Designing a minibinder for a bacterial DUF2958 domain-containing protein

The surface that the binder covers on this DUF2958 domain-containing protein brings together strands with aromatic and aliphatic side chains, a polar loop and a helix bearing charged residues. The 63-residue binder meets it with its first and third helices.

Target sequence: MKLLTASLVKALQTNQTGKPLVKFFNPVGAATWLVSELDEDGDTLFGLADLGFGCPELGYISLQELQGLRLPFGLGIERDIHFSTDLTITEWADKARTAGSILQVA

Starting binder: MHPNYKIAAKYFKYKYSPEEFAVIKKAMDKLYIEKGGNEDNSSVSAQELIDEIKKLVEKLKNQ

In silico complex, binder last:
Amino acid sequence: MKLLTASLVKALQTNQTGKPLVKFFNPVGAATWLVSELDEDGDTLFGLADLGFGCPELGYISLQELQGLRLPFGLGIERDIHFSTDLTITEWADKARTAGSILQVA
Amino acid sequence: MHPNYKIAAKYFKYKYSPEEFAVIKKAMDKLYIEKGGNEDNSSVSAQELIDEIKKLVEKLKNQ
């Protein structure tokens, strides 16, 4: 299941702003990822991962691994096409650590 | 370089000006070498490194 358009791949590979451009989420759970960068290998993402257990963390994430996740009823990880933010990934990490999750950031 | 140091560096890169980050990055590189580089046998997380480096940044601000 493809999570990124060719346009988003280019944007993530050239993003120097530090702002997350993409949000992925588990449609049947609390897992959420905010992504600001994609490495030149086309697979290594950088962002803020919140698996739903109260420990949002900055880290590297495999795009192929996310696209390969299989959820009940044939579902997979989805991209939030309406996501937009003025905050950097660092501001998000601080706020999410305080809130205990990405979803609870006001 | 260990991934946790790379993650910590990105945290500070987007929090400070390029000039400030250059100073912070030098301090981080020294810390990485002092802890043994890739041979570090500590299970220090990226968040623990960020917290430790925040203390170093506060010392620099107070000079």

All structures and binding outcomes here are computed predictions, not laboratory measurements. Each step edits the template, the best design so far. Edited residues belong to the binder, and the partners they touch belong to the target.

1. Q: I7 in helix 1 nestles against target F46, L58, G59 and Y60, while D51 in helix 3 forms a salt bridge with R97. With I7->Y + D51->W, should we expect the binder to improve? A: No, expect a large decline. No reliable pose emerges. Tyrosine may crowd the hydrophobic patch, and tryptophan cannot supply the salt bridge.

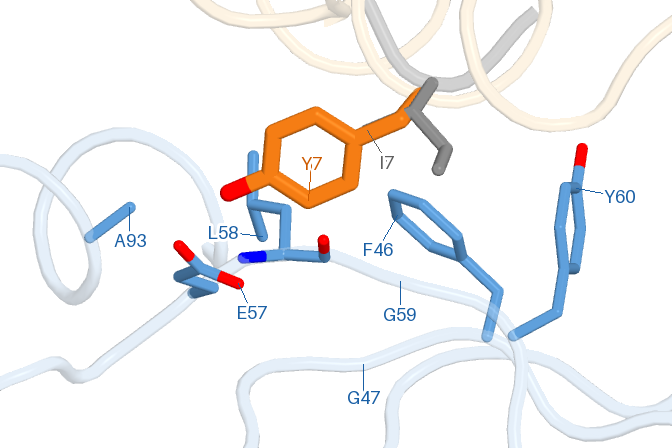
I7->Y overlaid on the template's pose near target F46, L58, G59 and Y60, with the old side chain gray, the new one orange and target residues blue. In every panel, a dashed line is a polar contact in that particular model; the description keeps to bonds found in a majority of the models.

2. Q: P3 in helix 1 grazes target Y60, and V23 in helix 2 has no steady partner. Will P3->K + V23->K let the binder engage the target more strongly? A: Yes, more strongly, by prediction, and both edits enter the template. K3 rests against Y60, while K23 stays off the interface. Lysine's long chain may cover the ring better than proline does, though either edit could be responsible.

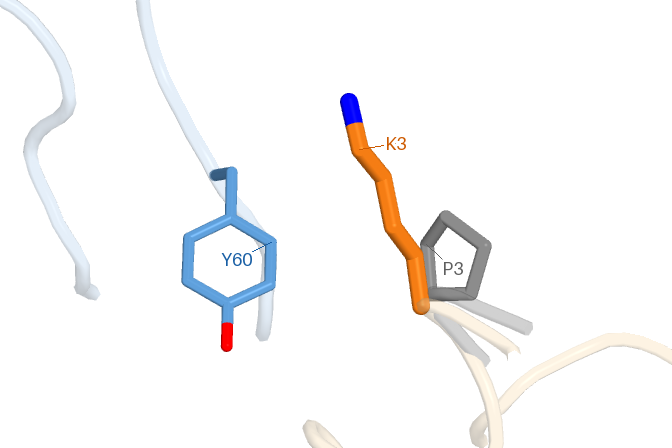
P3->K beside target Y60.

3. Q: K6 in helix 1 now only brushes target Y60, and I53 in helix 3 makes no lasting target contact. Is K6->E + I53->S a gain, a loss or neutral for binding? A: A predicted gain, and both edits are kept. E6 hydrogen-bonds to Y60, while S53 has no partner. A carboxylate is a good acceptor for a tyrosine hydroxyl, which may explain the gain, but the serine could also contribute.

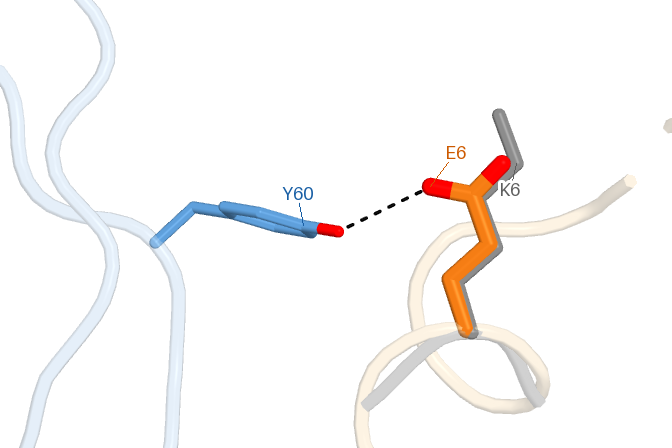
K6->E beside target Y60.

4. Q: I7 sits on the hydrophobic patch, and K10 in helix 1 pairs with target E37 while lying along F46 and Y60. Is I7->L + K10->L likely to gain or lose affinity? A: It is likely to lose a great deal, and the template stays. The binder cannot be placed with confidence. Leucine lacks the charge that E37 attracts, and it branches differently from isoleucine, so both positions may fit less well.

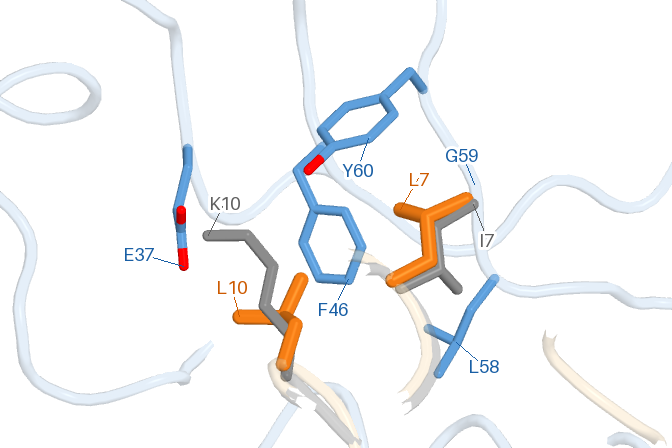
I7->L + K10->L overlaid on the template's pose near target E37, F46, L58 and Y60.

5. Q: Neither A27 in helix 2 nor S43 in a loop has steady contact with the target. Which binds more strongly, A27->E + S43->P or the template? A: The variant appears stronger in the prediction and becomes the template. Both positions remain off the interface, so contacts do not explain the result. Proline might stiffen the loop, and glutamate might suit an exposed helix surface.

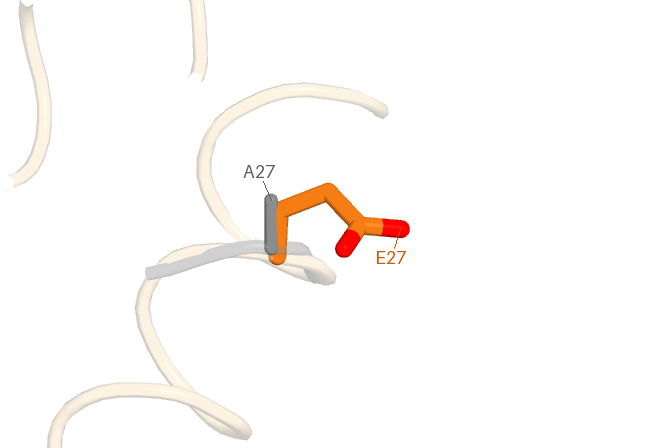
A27->E, with no target residue near enough to draw.

6. Q: In helix 1, Y11 lies against target L58, T90 and D94, with a hydrogen bond to D94 and a backbone one to T90. K15 touches T90 and forms a salt bridge with D94. Is Y11->F + K15->E a tighter or a looser binder than the template? A: Looser, as modelled. F11 keeps the packing and backbone bond but has no hydroxyl for D94. E15 hydrogen-bonds to T88, yet gives up the salt bridge and sits near negatively charged E91. Losing these bonds to D94 probably outweighs the new one.

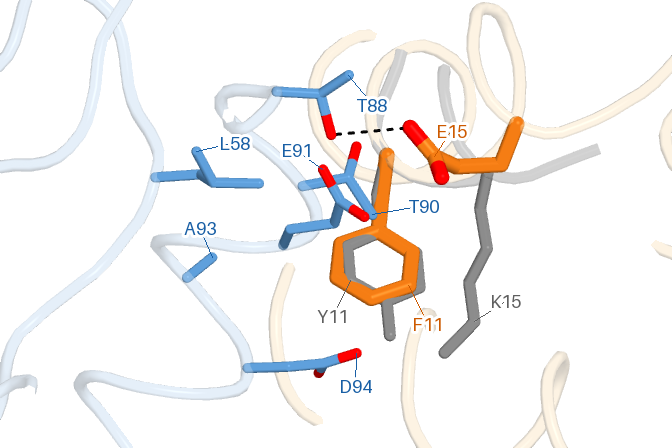
Y11->F + K15->E near target L58, T88, T90, E91 and D94.

7. Q: I7 covers target F46 and L58 through Y60, while Y11 spans L58, T90 and D94. Should we expect I7->V + Y11->W to improve binding? A: No, expect a steep decline. Both new residues keep the same neighbors, but the hydrogen bond to D94 disappears. Step 6 loses that bond with less damage, so a poorer fit of the smaller valine or bulkier tryptophan may add to the cost.

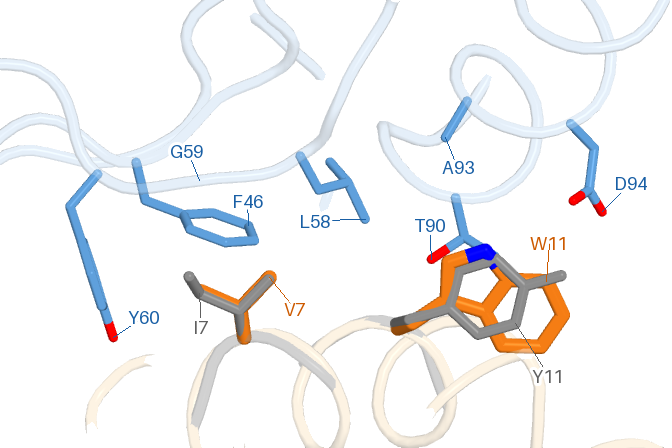
I7->V + Y11->W near target F46, L58, Y60, T90 and D94.

8. Q: K15 touches target T90 and pairs with D94, and Q47 in helix 3 leans on R97. Will K15->Y + Q47->L let the binder engage more strongly? A: No, it is predicted to engage far less strongly. Y15 still touches T90 and L47 still meets R97, but the salt bridge is gone, as is the bond from binder E6 to target Y60. Packing alone seems a poor substitute for polar interactions here.

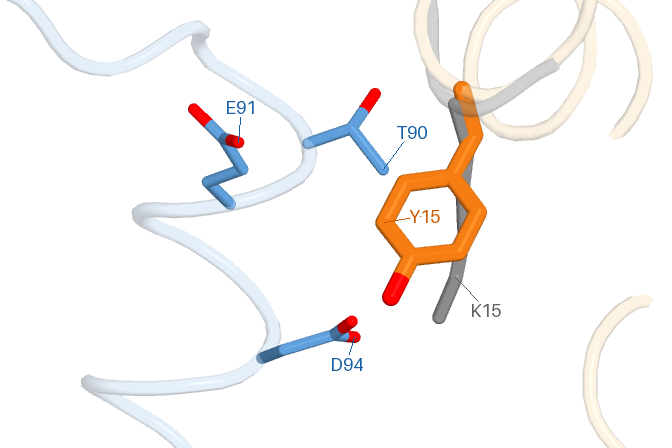
K15->Y near target T90, E91 and D94.

9. Q: Y11 hydrogen-bonds to target D94, while Y14 in helix 1 rests on T17 and G18 and hydrogen-bonds to E37. Is Y11->L + Y14->K a gain, a loss or neutral? A: A large predicted loss, with no dependable pose. Each tyrosine offers a broad ring tipped with a hydrogen-bond donor, a combination that neither replacement is likely to mimic.

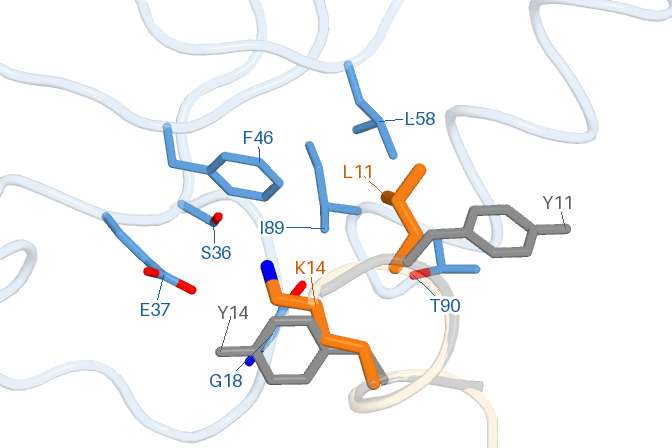
Y11->L + Y14->K overlaid on the template's pose near target G18, E37, L58 and T90.

10. Q: K10 and K15 form salt bridges with target E37 and D94, respectively. Is K10->E + K15->Q likely to gain or lose affinity? A: It is likely to lose heavily. The binder adopts a different pose, where E10 hydrogen-bonds to N26 and the backbone of A30 and A31, and Q15 touches P72. Without these positive charges, the acidic residues of the original site probably no longer hold helix 1 in place.

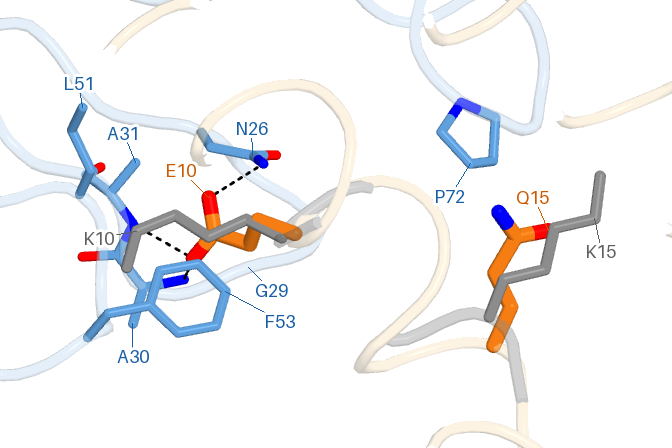
K10->E + K15->Q near target N26, A30, A31, F53 and P72, with the old binder overlaid on the new pose.

11. Q: K3 lies on target Y60, and Y14 reaches T17, G18 and E37. Which binds more strongly, K3->R + Y14->E or the template? A: The template, by a wide predicted margin. R3 stays on Y60, but E14 turns to hydrogen-bond with T88 and T90. Binder E6 loses its bond to target Y60, and binder Y11 its backbone bond to target T90. Glutamate may avoid the like-charged E37 and unsettle the helix.

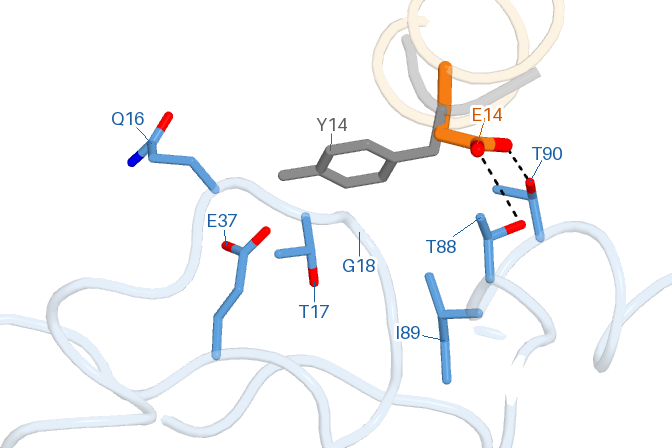
Y14->E near target T17, G18, E37, T88 and T90.

12. Q: I7 and K10 both contact target F46 and Y60, and K10 also pairs with E37. Is I7->L + K10->E tighter or looser than the template? A: Much looser, by prediction, and its placement is uncertain. Reversing the charge beside E37 likely turns attraction into repulsion, and the reshaped side chain at position 7 may compound this.

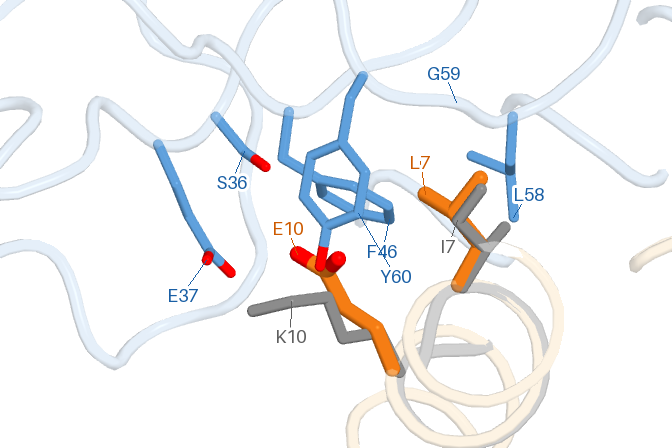
I7->L + K10->E overlaid on the template's pose near target E37, F46, L58 and Y60.

13. Q: E6 hydrogen-bonds to target Y60, and N38 in a loop has no regular partner. With E6->R + N38->T, should we expect an improvement? A: No, expect a sharp decline. R6 only skims Y60, much as lysine did before step 3, and T38 stays off the interface. This supports an acceptor at position 6, although an effect of the loop edit cannot be excluded.

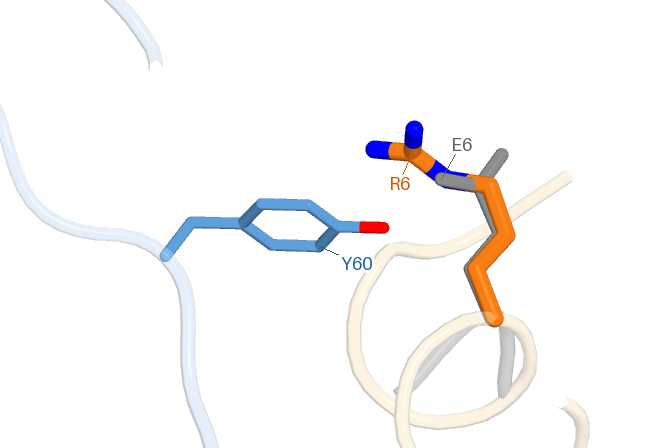
E6->R beside target Y60.

14. Q: Y11 and K15 both touch target T90 and bond to D94. Will Y11->M + K15->I let the binder engage more strongly? A: No, far less strongly in the prediction, which settles on no trustworthy pose. Neither nonpolar side chain can donate a hydrogen bond, probably leaving D94 poorly satisfied.

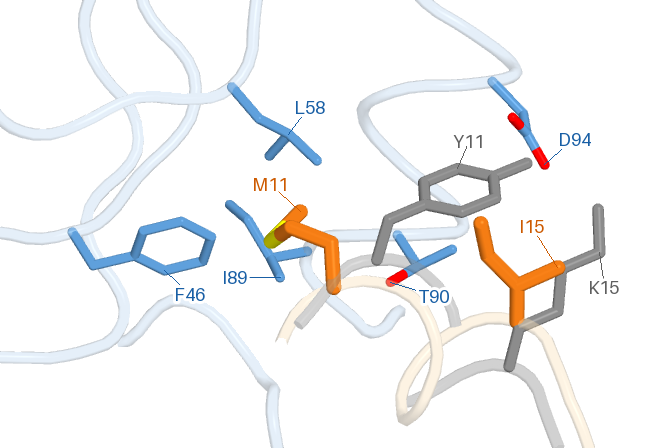
Y11->M + K15->I overlaid on the template's pose near target L58, T90 and D94.

15. Q: I7 sits against target F46 and L58 through Y60, and Y14 links T17 and G18 with E37. Is I7->Y + Y14->N a gain, a loss or neutral? A: A large predicted loss, and the binder's position is unresolved. Tyrosine may be too bulky at position 7, as suspected in step 1, and asparagine may be too short to span the loop and E37.

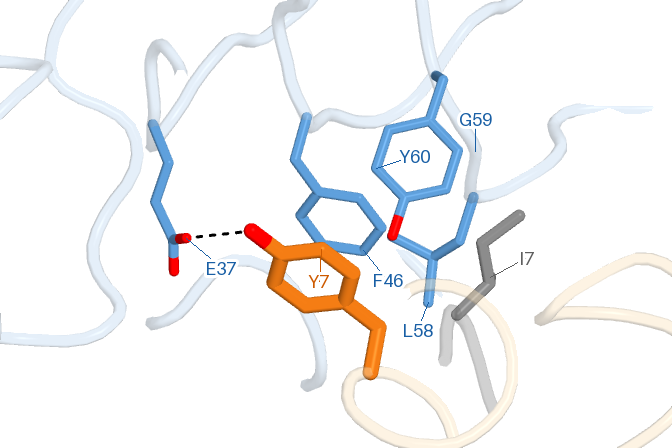
I7->Y near target E37, F46, L58, G59 and Y60.

16. Q: I7 contacts target F46, L58, G59 and Y60, while D51 pairs with R97. Is I7->L + D51->N likely to gain or lose affinity? A: It is likely to lose a lot. L7 keeps F46, G59 and Y60 but misses L58, and N51 has no steady partner. Both edits roughly preserve size, which suggests that branching, charge or both matter.

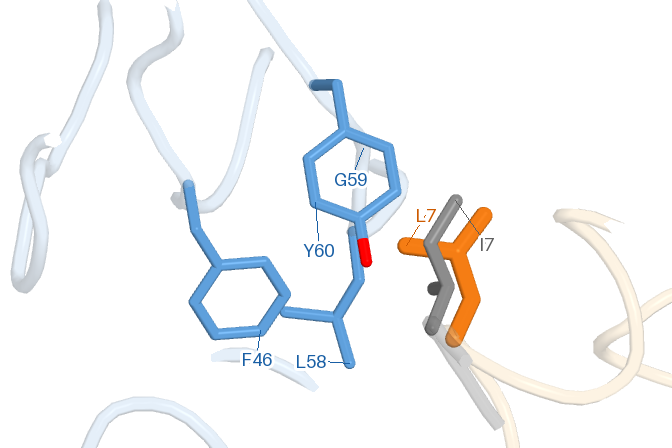
I7->L near target F46, L58, G59 and Y60.

17. Q: K15 and D51 form salt bridges with target D94 and R97, respectively. Which binds more strongly, K15->L + D51->E or the template? A: The template is predicted to bind more strongly. L15 touches T90 but cannot pair with D94, and E51 only grazes R97. Glutamate keeps the charge, but its extra length may misplace the carboxylate.

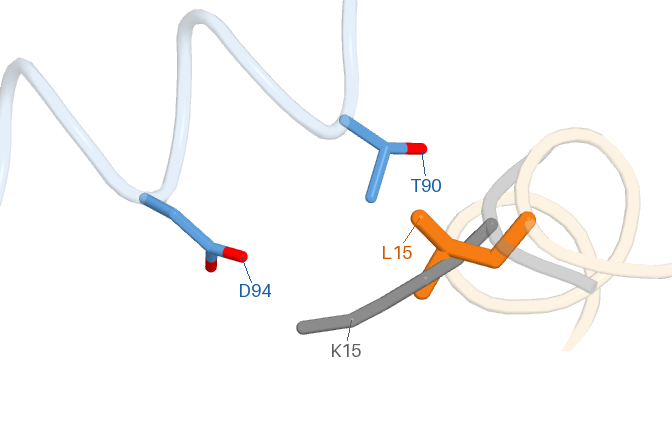
K15->L near target T90 and D94.

18. Q: K10 pairs with target E37, and D51 with R97. Is K10->E + D51->Q tighter or looser than the template? A: It is predicted to be far looser, with no convincing pose. One charge is reversed and the other removed, probably undoing salt bridges from both binding helices.

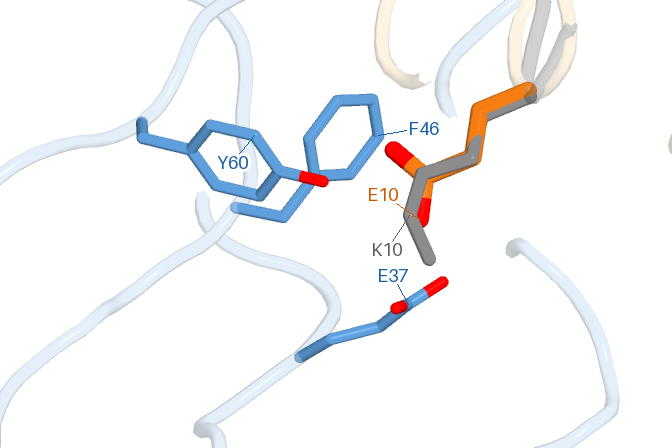
K10->E overlaid on the template's pose near target E37, F46 and Y60.

The best design overall is the template from step 5, predicted to bind far better than the start and with a confidently modelled interface. It carries P3->K + K6->E + V23->K + A27->E + S43->P + I53->S.

Final binder: MHKNYEIAAKYFKYKYSPEEFAKIKKEMDKLYIEKGGNEDNSPVSAQELIDESKKLVEKLKNQ

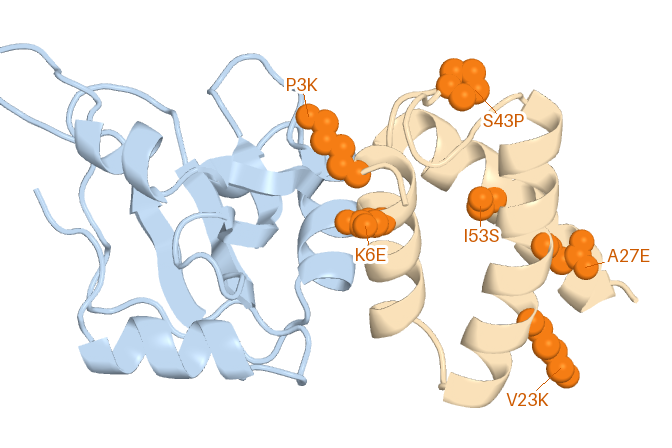
The whole final complex, with the target pale blue, the binder pale orange and side chains that differ from the start as orange spheres.

Because the edits come in pairs, each position's role is an inference. The predictions favor an interface carried by helix 1, with binder I7, a compact beta-branched side chain, on target F46, L58, G59 and Y60. They favor lysine at binder positions 10 and 15 and tyrosine at 11 and 14, so that target E37 and D94 each receive a positive charge and a hydroxyl. Target Y60 appears best served by a long side chain at binder position 3 and a carboxylate at 6. In helix 3, the favored arrangement has binder Q47 and D51 meeting target R97, while binder K54 pairs with target D94 despite the like charge nearby.

The predictions argue against reshaping binder position 7, replacing the interface tyrosines, removing or reversing the charges that face target E37 and D94, putting a positive charge at binder position 6, or altering the short acidic side chain at 51. They favor keeping this core and refining its rim and the positions outside the interface.